The target is toxin CcdB from Rhizomicrobium: MKQFDVFTNPDPASAKSHPYLVVLQSDVLDRLNTRIVAPLIPPTSLPFFERLMPVVSVEGASYVIDPTNMGAVHVRMLKNPVASLSGYRERILAAIDLVIVGI

The starting minibinder is: SFHALLLGVTPRGTRSKRRWQERKLAEAEAEGASEEKIEMIRFLIMRLEQQEQALREMRAAAGLPPEDD

Folding the sequences together gives this model.
């Protein structure tokens, strides 16, 4: 798996509200058994903060990356790759920067 | 809840992140930062409060005692 790869959320308890996970972790750390991810969630009515929560397309539908809920998962949770968001790299990294460093 | 997937995320750790953003808000207000910057920091604080509450509810549902400050 690579940075910005998108996986289905394998947990049925949260898959409806958080259908996908995107890998944020750098590929130089690929020997670790964990991956830093953020959930993708259905679009909201809050486009004012798109810089913080980028709108992306996955499997023909629009979602919002939510880096305010990023965290580590075990690599075993990441089994069904469906897309890559590498084309959104600059926007995703800018959103992470806002969460980690701030404005 | 989604937070059950995340390793090492706790109410105490999330509160620490929220307190960091509260300090950033106070600094931004003191220096007369733009309305956009202030609104964005307030949005981050709100999201962290929601996460904190979700984590407390998840612990209670699992029968765990509340985390102490």
């Amino acid at each position: 798996m690579k940075q910005f790869d998108v996986f289905t959320n394998p947990d049925p308890a949260s898959a409806k509200s958080h259908p996908y996970l995107v890998v944020l972790q750098s590929d130089v750390l690929d020997r670790l058994n964990t991956r830093i991810v953020a959930p993708l969630i259905p679009p909201t009515s809050l486009p004012f903060f798109e810089r913080l929560m980028p709108v992306v397309s996955v499997e023909g539908a629009s979602y919002v990356i939510d880096p305010t809920n990023m965290g580590a998962v075990h690599v075993r949770m990441l089994k069904n790759p469906v897309a890559s968001l590498s084309g959104y790299r600059e926007r995703i990294l800018a959103a992470i920067d806002l969460v980690i460093v701030g404005i | 809840s989604f937070h059950a997937l995340l390793l090492g995320v706790t109410p105490r750790g999330t509160r620490s992140k929220r307190r960091w953003q509260e300090r950033k808000l106070a600094e931004a207000e003191a220096e007369g930062a733009s309305e956009e910057k202030i609104e964005m920091i307030r949005f981050l604080i709100m999201r962290l409060e929601q996460q904190e509450q979700a984590l407390r509810e998840m612990r209670a549902a699992a029968g765990l005692p509340p985390e102490d400050d």

All structures and changes in binding here come from computation, not measurement.

Is predicted binding worse or better with L7I and M40L? The binder's loop residue Leu7 touches target Ala72 and Val73, while its Met40, in helix 2, touches target Phe49 and Leu98.

Result: Better, and both swaps carry forward. Ile7 keeps those contacts, including a backbone hydrogen bond to Ala72, and Leu40 meets target Phe49 and Ile103. The nonpolar fit may improve, but neither swap can be credited alone.

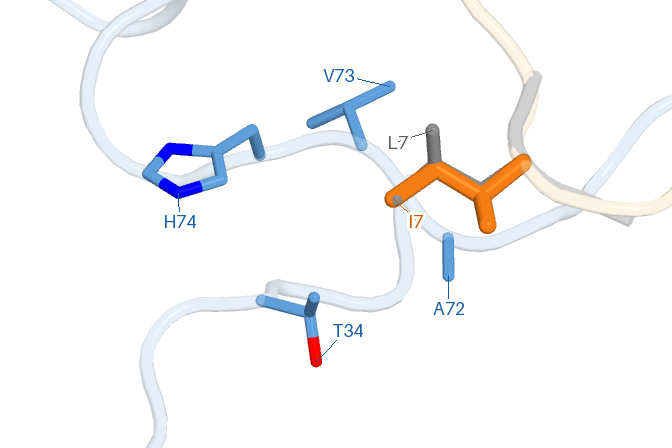
L7I beside Ala72 and Val73, with the old side chain gray, the new one orange and target residues blue. In every panel, a dashed line is a polar contact in that particular model; only those that persist from model to model count as bonds in the text.

R47K replaces a helix 2 arginine that forms a salt bridge with target Asp66 and a hydrogen bond with target Thr68. Claim: this variant beats the best design so far. Agree or disagree?

Result: Disagree; predicted binding is about equal, so Arg47 stays. Lysine loses the hydrogen bond but keeps the salt bridge, suggesting that the charge matters more.

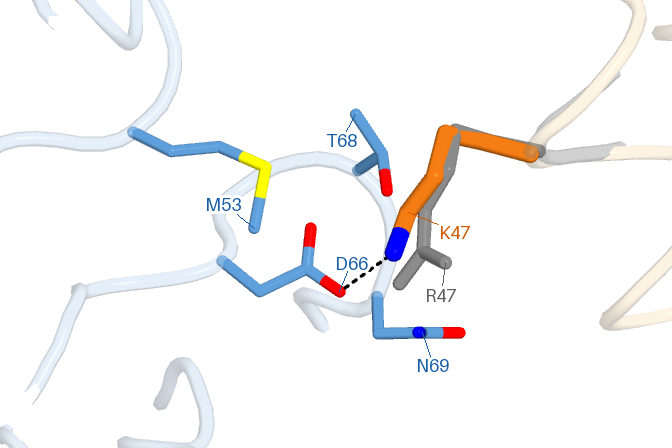
R47K beside target Asp66 and Thr68.

The binder's Leu6 lies against target Gly71. Give me a call on L6S: keep, cut, or indifferent?

Result: Cut; predicted binding worsens greatly, and no reliable bound arrangement emerges. Serine is probably too small and polar to cover the backbone that glycine leaves exposed.

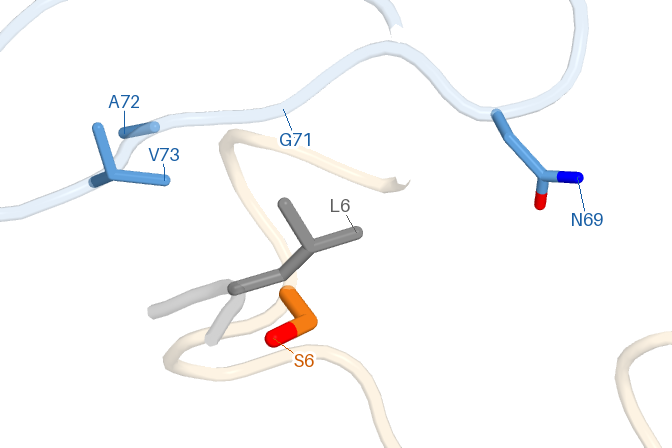
L6S, overlaid on the earlier pose, near target Gly71.

What do L6D and I7F do to binding? These binder loop positions currently cover target Gly71, Ala72 and Val73.

Result: They sharply weaken predicted binding, leaving the binder's placement uncertain. Burying aspartate's charge or accommodating phenylalanine's bulk could each be costly.

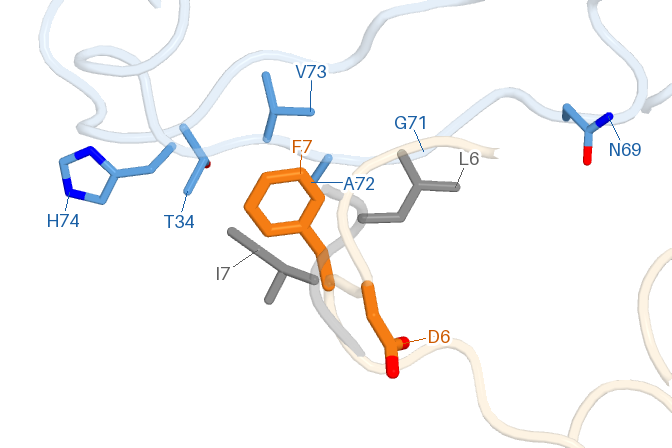
L6D and I7F, overlaid on the earlier pose, near target Gly71 and Val73.

Could you say whether L40T is favorable? The binder's Leu40 rests against target Phe49 and Ile103.

Result: No, it is predicted to be unfavorable. Thr40 only grazes target Leu98 and Ile103, so this patch seems to need a longer nonpolar side chain.

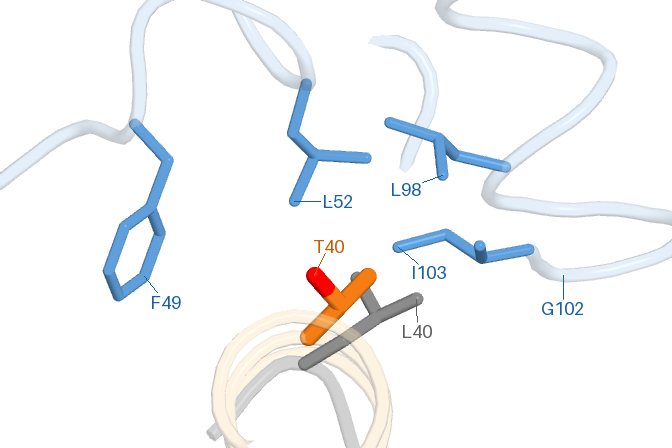
L40T among target Phe49, Leu98 and Ile103.

How would you rate F43Y, L44M and Q51E together? In binder helix 2, Phe43 contacts target Phe49, Leu52 and Met53; Leu44 brushes target Leu52 and Thr68; and Gln51 hydrogen-bonds to target Thr68 and Asn69.

Result: Very harmful, by prediction, with no trustworthy pose. A hydroxyl in a greasy patch or the loss of glutamine's hydrogen-bond donor might be responsible, but the effects cannot be separated.

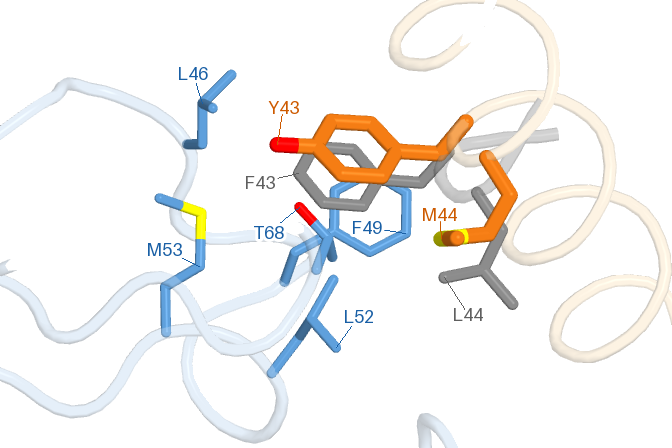
F43Y and L44M near target Phe49, Leu52, Met53 and Thr68.

Is binding worse or better with F43L, which replaces the binder's ring against target Phe49, Leu52 and Met53?

Result: Worse, as computed. Leu43 still reaches Phe49 and Leu52 but loses Met53, presumably because it spans less of the patch.

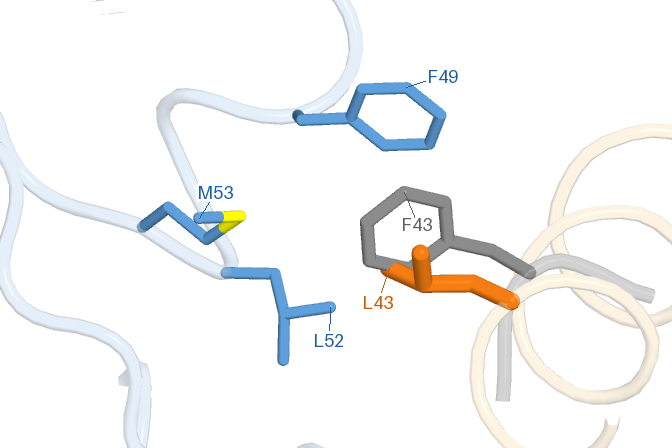
F43L beside target Phe49, Leu52 and Met53.

I7P and F43Y alter the binder's contacts with target Ala72 and the Phe49 patch, respectively. Claim: this variant outdoes the best design so far. Agree or disagree?

Result: Disagree; it is predicted to bind far worse and cannot be placed confidently. Proline has no backbone NH to donate to a hydrogen bond, which may break the pairing with Ala72, though the tyrosine could also contribute.

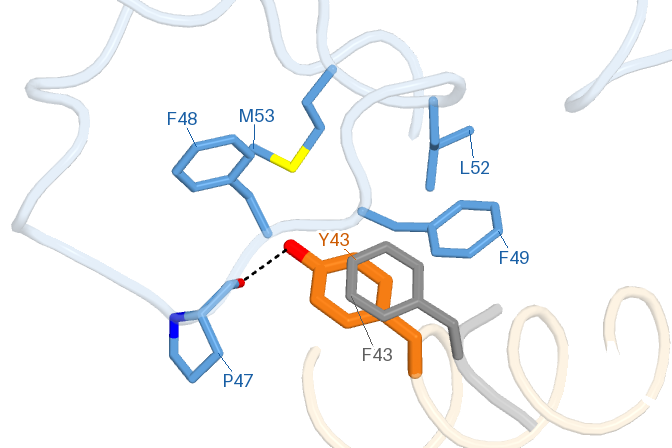
F43Y beside target Phe49, Leu52 and Met53.

Your call on F2V, L5A and F43W: keep, cut, or indifferent? The binder's Phe2 touches target His18, Leu21 and Pro39, its Leu5 touches target Pro10 and Asp11, and its Phe43 covers the target's Phe49 patch.

Result: Cut; computed binding falls steeply, with no dependable structure to inspect. Shrinking the loop residues may remove packing, and tryptophan may crowd its site.

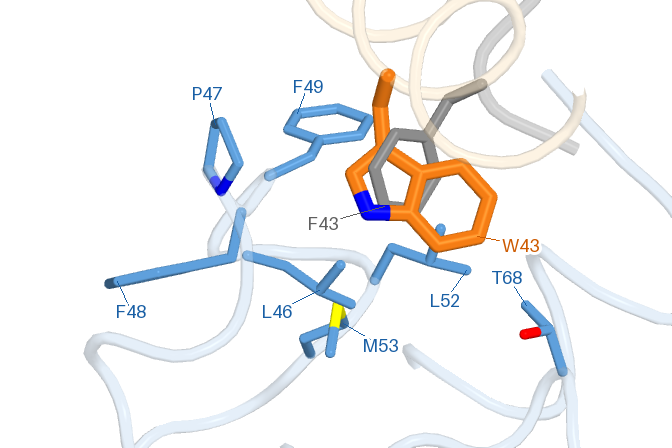
F43W among target Phe49, Leu52 and Met53.

What does I7S do to binding, given that the binder's Ile7 lies along target Ala72 and Val73?

Result: It greatly weakens predicted binding, and the pose becomes uncertain. Serine can still form backbone hydrogen bonds, so the nonpolar side chain probably helps hold the loop against this strand.

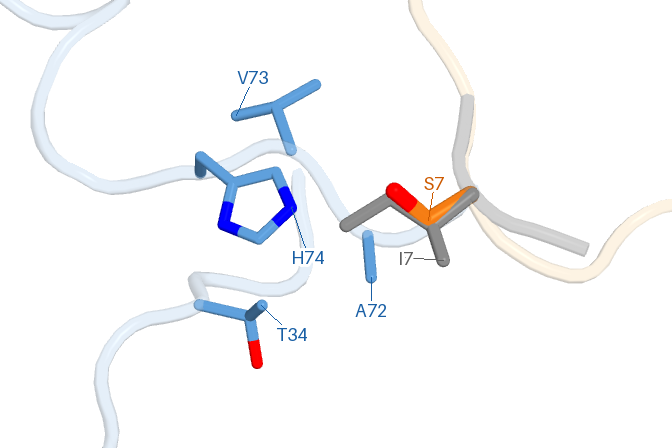
I7S beside target Ala72 and Val73.

Would you say L6E, L44Y and Q51E are favorable together? The binder's Leu6 covers target Gly71, its Leu44 skims target Leu52 and Thr68, and its Gln51 hydrogen-bonds to target Thr68 and Asn69.

Result: No, the prediction is strongly unfavorable, without a convincing complex. This fits position 6 needing a nonpolar residue, although the other swaps may share the blame.

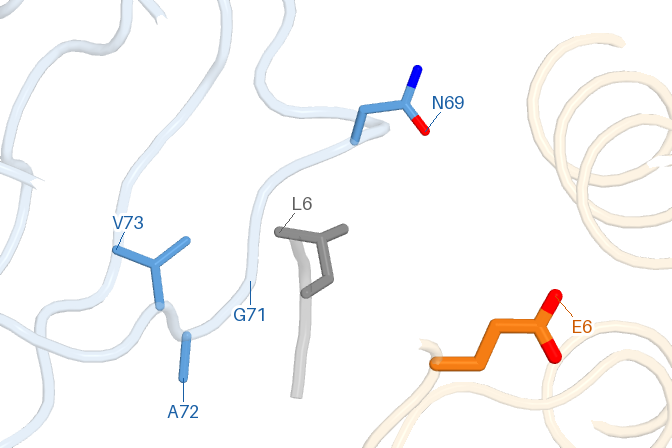
L6E, overlaid on the earlier pose, near target Gly71.

How do you rate F2Y, which adds a hydroxyl to the binder ring lying against target His18, Leu21 and Pro39?

Result: Beneficial, by prediction, and it carries forward. Tyr2 keeps those contacts, also touches target Asn69 and hydrogen-bonds to its backbone. The hydroxyl likely helps because it finds a partner without sacrificing packing.

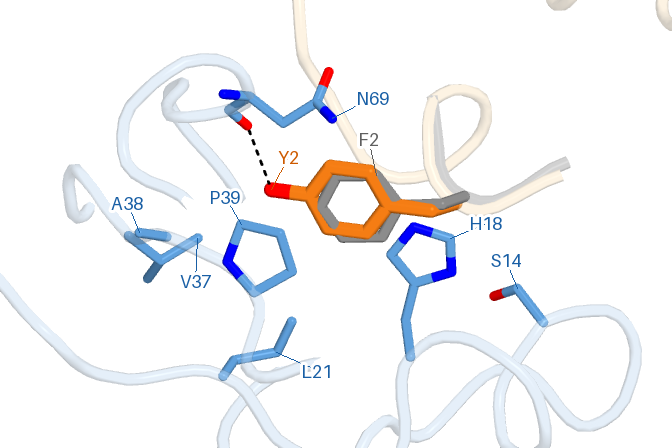
F2Y among target His18, Leu21, Pro39 and Asn69.

Next door in the binder's loop, His3 hydrogen-bonds to target Asn69. Is binding worse or better with H3Y?

Result: Better, as modelled, and this swap also stays. Tyr3 retains a hydrogen bond and now rests against Asn69, so its larger ring plausibly adds useful contact.

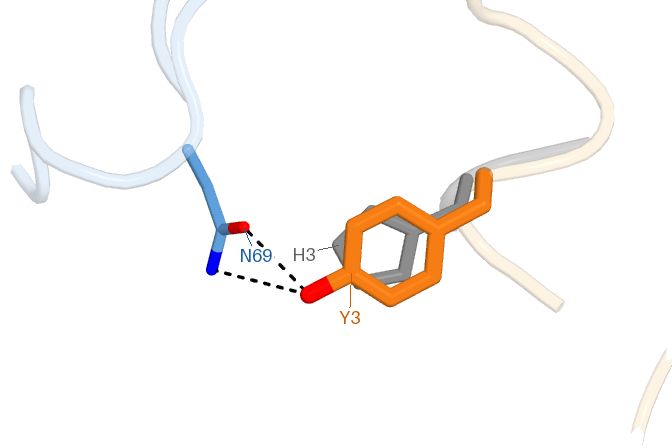
H3Y beside target Asn69.

Consider I7V, E36S and R47K. The binder's Ile7 now touches target Ala72, Val73 and His74, while its Glu36 and Arg47 form salt bridges with target Arg51 and Asp66, respectively. Claim: this variant improves on the best design so far. Agree or disagree?

Result: Disagree; predicted binding is far worse. Val7 keeps its contacts and Lys47 its salt bridge, but Ser36 loses Arg51, and binder Leu40 loses a contact with target Leu98. Since R47K alone changes little, the missing Glu36 salt bridge is a reasonable, unproven suspect.

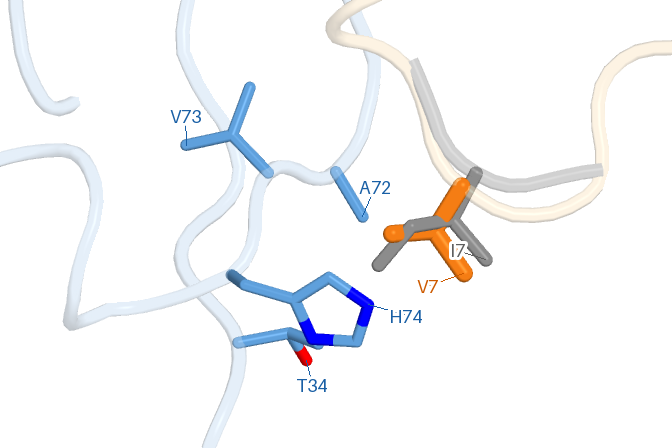
I7V beside target Ala72, Val73 and His74.

Keep, cut, or indifferent on Q21R, E39Q and R47K? The binder's Gln21, in helix 1, and Glu39, in helix 2, have no consistent target partner at this stage, while its Arg47 engages target Leu46, Asp66 and Thr68.

Result: Keep; predicted binding improves, and all three carry forward. Arg21 hydrogen-bonds to the backbone of target Val99, Gln39 brushes target Phe48 and Phe49, and Lys47 holds the Asp66 salt bridge. The new bond, or removing a charge near aromatic rings, may outweigh the loss of binder Gln51's hydrogen bonds and Leu40's contact with target Leu98. No single swap can claim the gain.

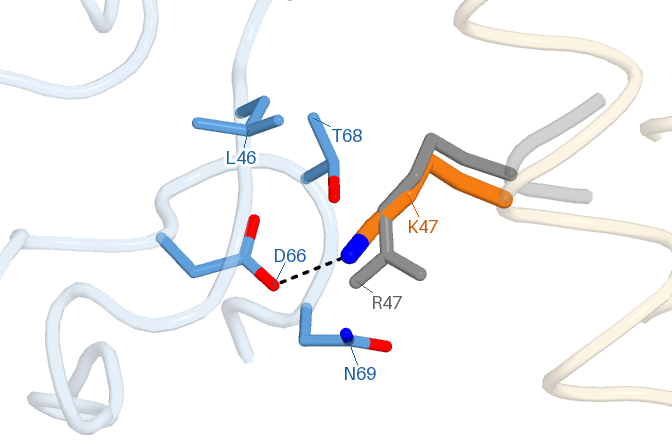
R47K near target Leu46, Asp66 and Thr68.

What does I7V alone do to binding? It trims the binder side chain that meets target Ala72, Val73 and His74.

Result: Nothing notable; predicted binding holds steady, and Ile7 stays. Valine preserves the packing and the backbone hydrogen bond, which adds to the suspicion that E36S drives the loss in the earlier combination.

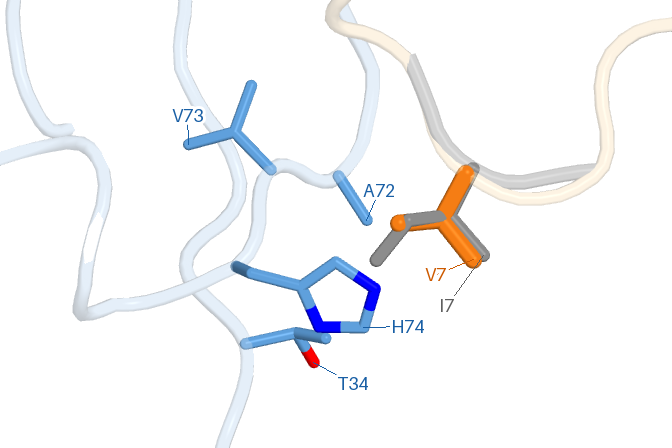
I7V near target Thr34, Ala72, Val73 and His74.

The best design overall carries F2Y, H3Y, L7I, Q21R, E39Q, M40L and R47K, and is predicted to bind far better than the start: SYYALLIGVTPRGTRSKRRWRERKLAEAEAEGASEEKIQLIRFLIMKLEQQEQALREMRAAAGLPPEDD

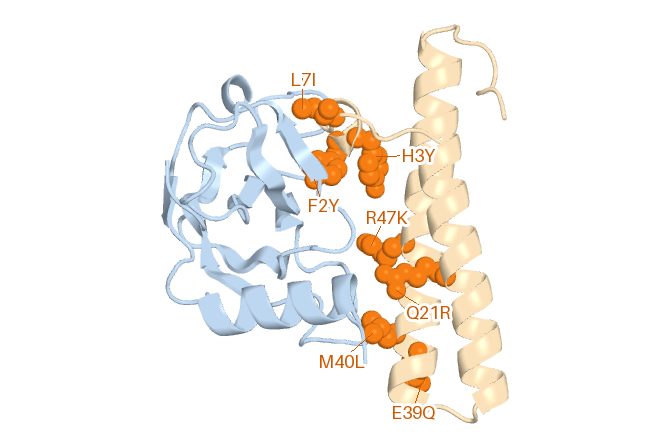
The final complex, with the target pale blue, the binder pale orange and changed side chains as orange spheres.

So what does this target want? In the binder's loop, the predictions favor tyrosines at positions 2 and 3 around target Asn69, leucine at 6 over target Gly71, and a branched nonpolar residue, isoleucine or valine, at 7, its backbone paired with target Ala72.

Along the binder's helix 2, they favor leucine at 40 and phenylalanine at 43 on the target's nonpolar surface, flanked by glutamate at 36 for target Arg51 and lysine or arginine at 47 for target Asp66. Arginine at 21 and glutamine at 39 are supported only in combination.

The predictions argue against serine at binder positions 6 or 7, threonine at 40 and leucine at 43. Acids at 6, proline or phenylalanine at 7, serine at 36 and larger aromatics at 43 also look risky, though each appears only alongside other swaps.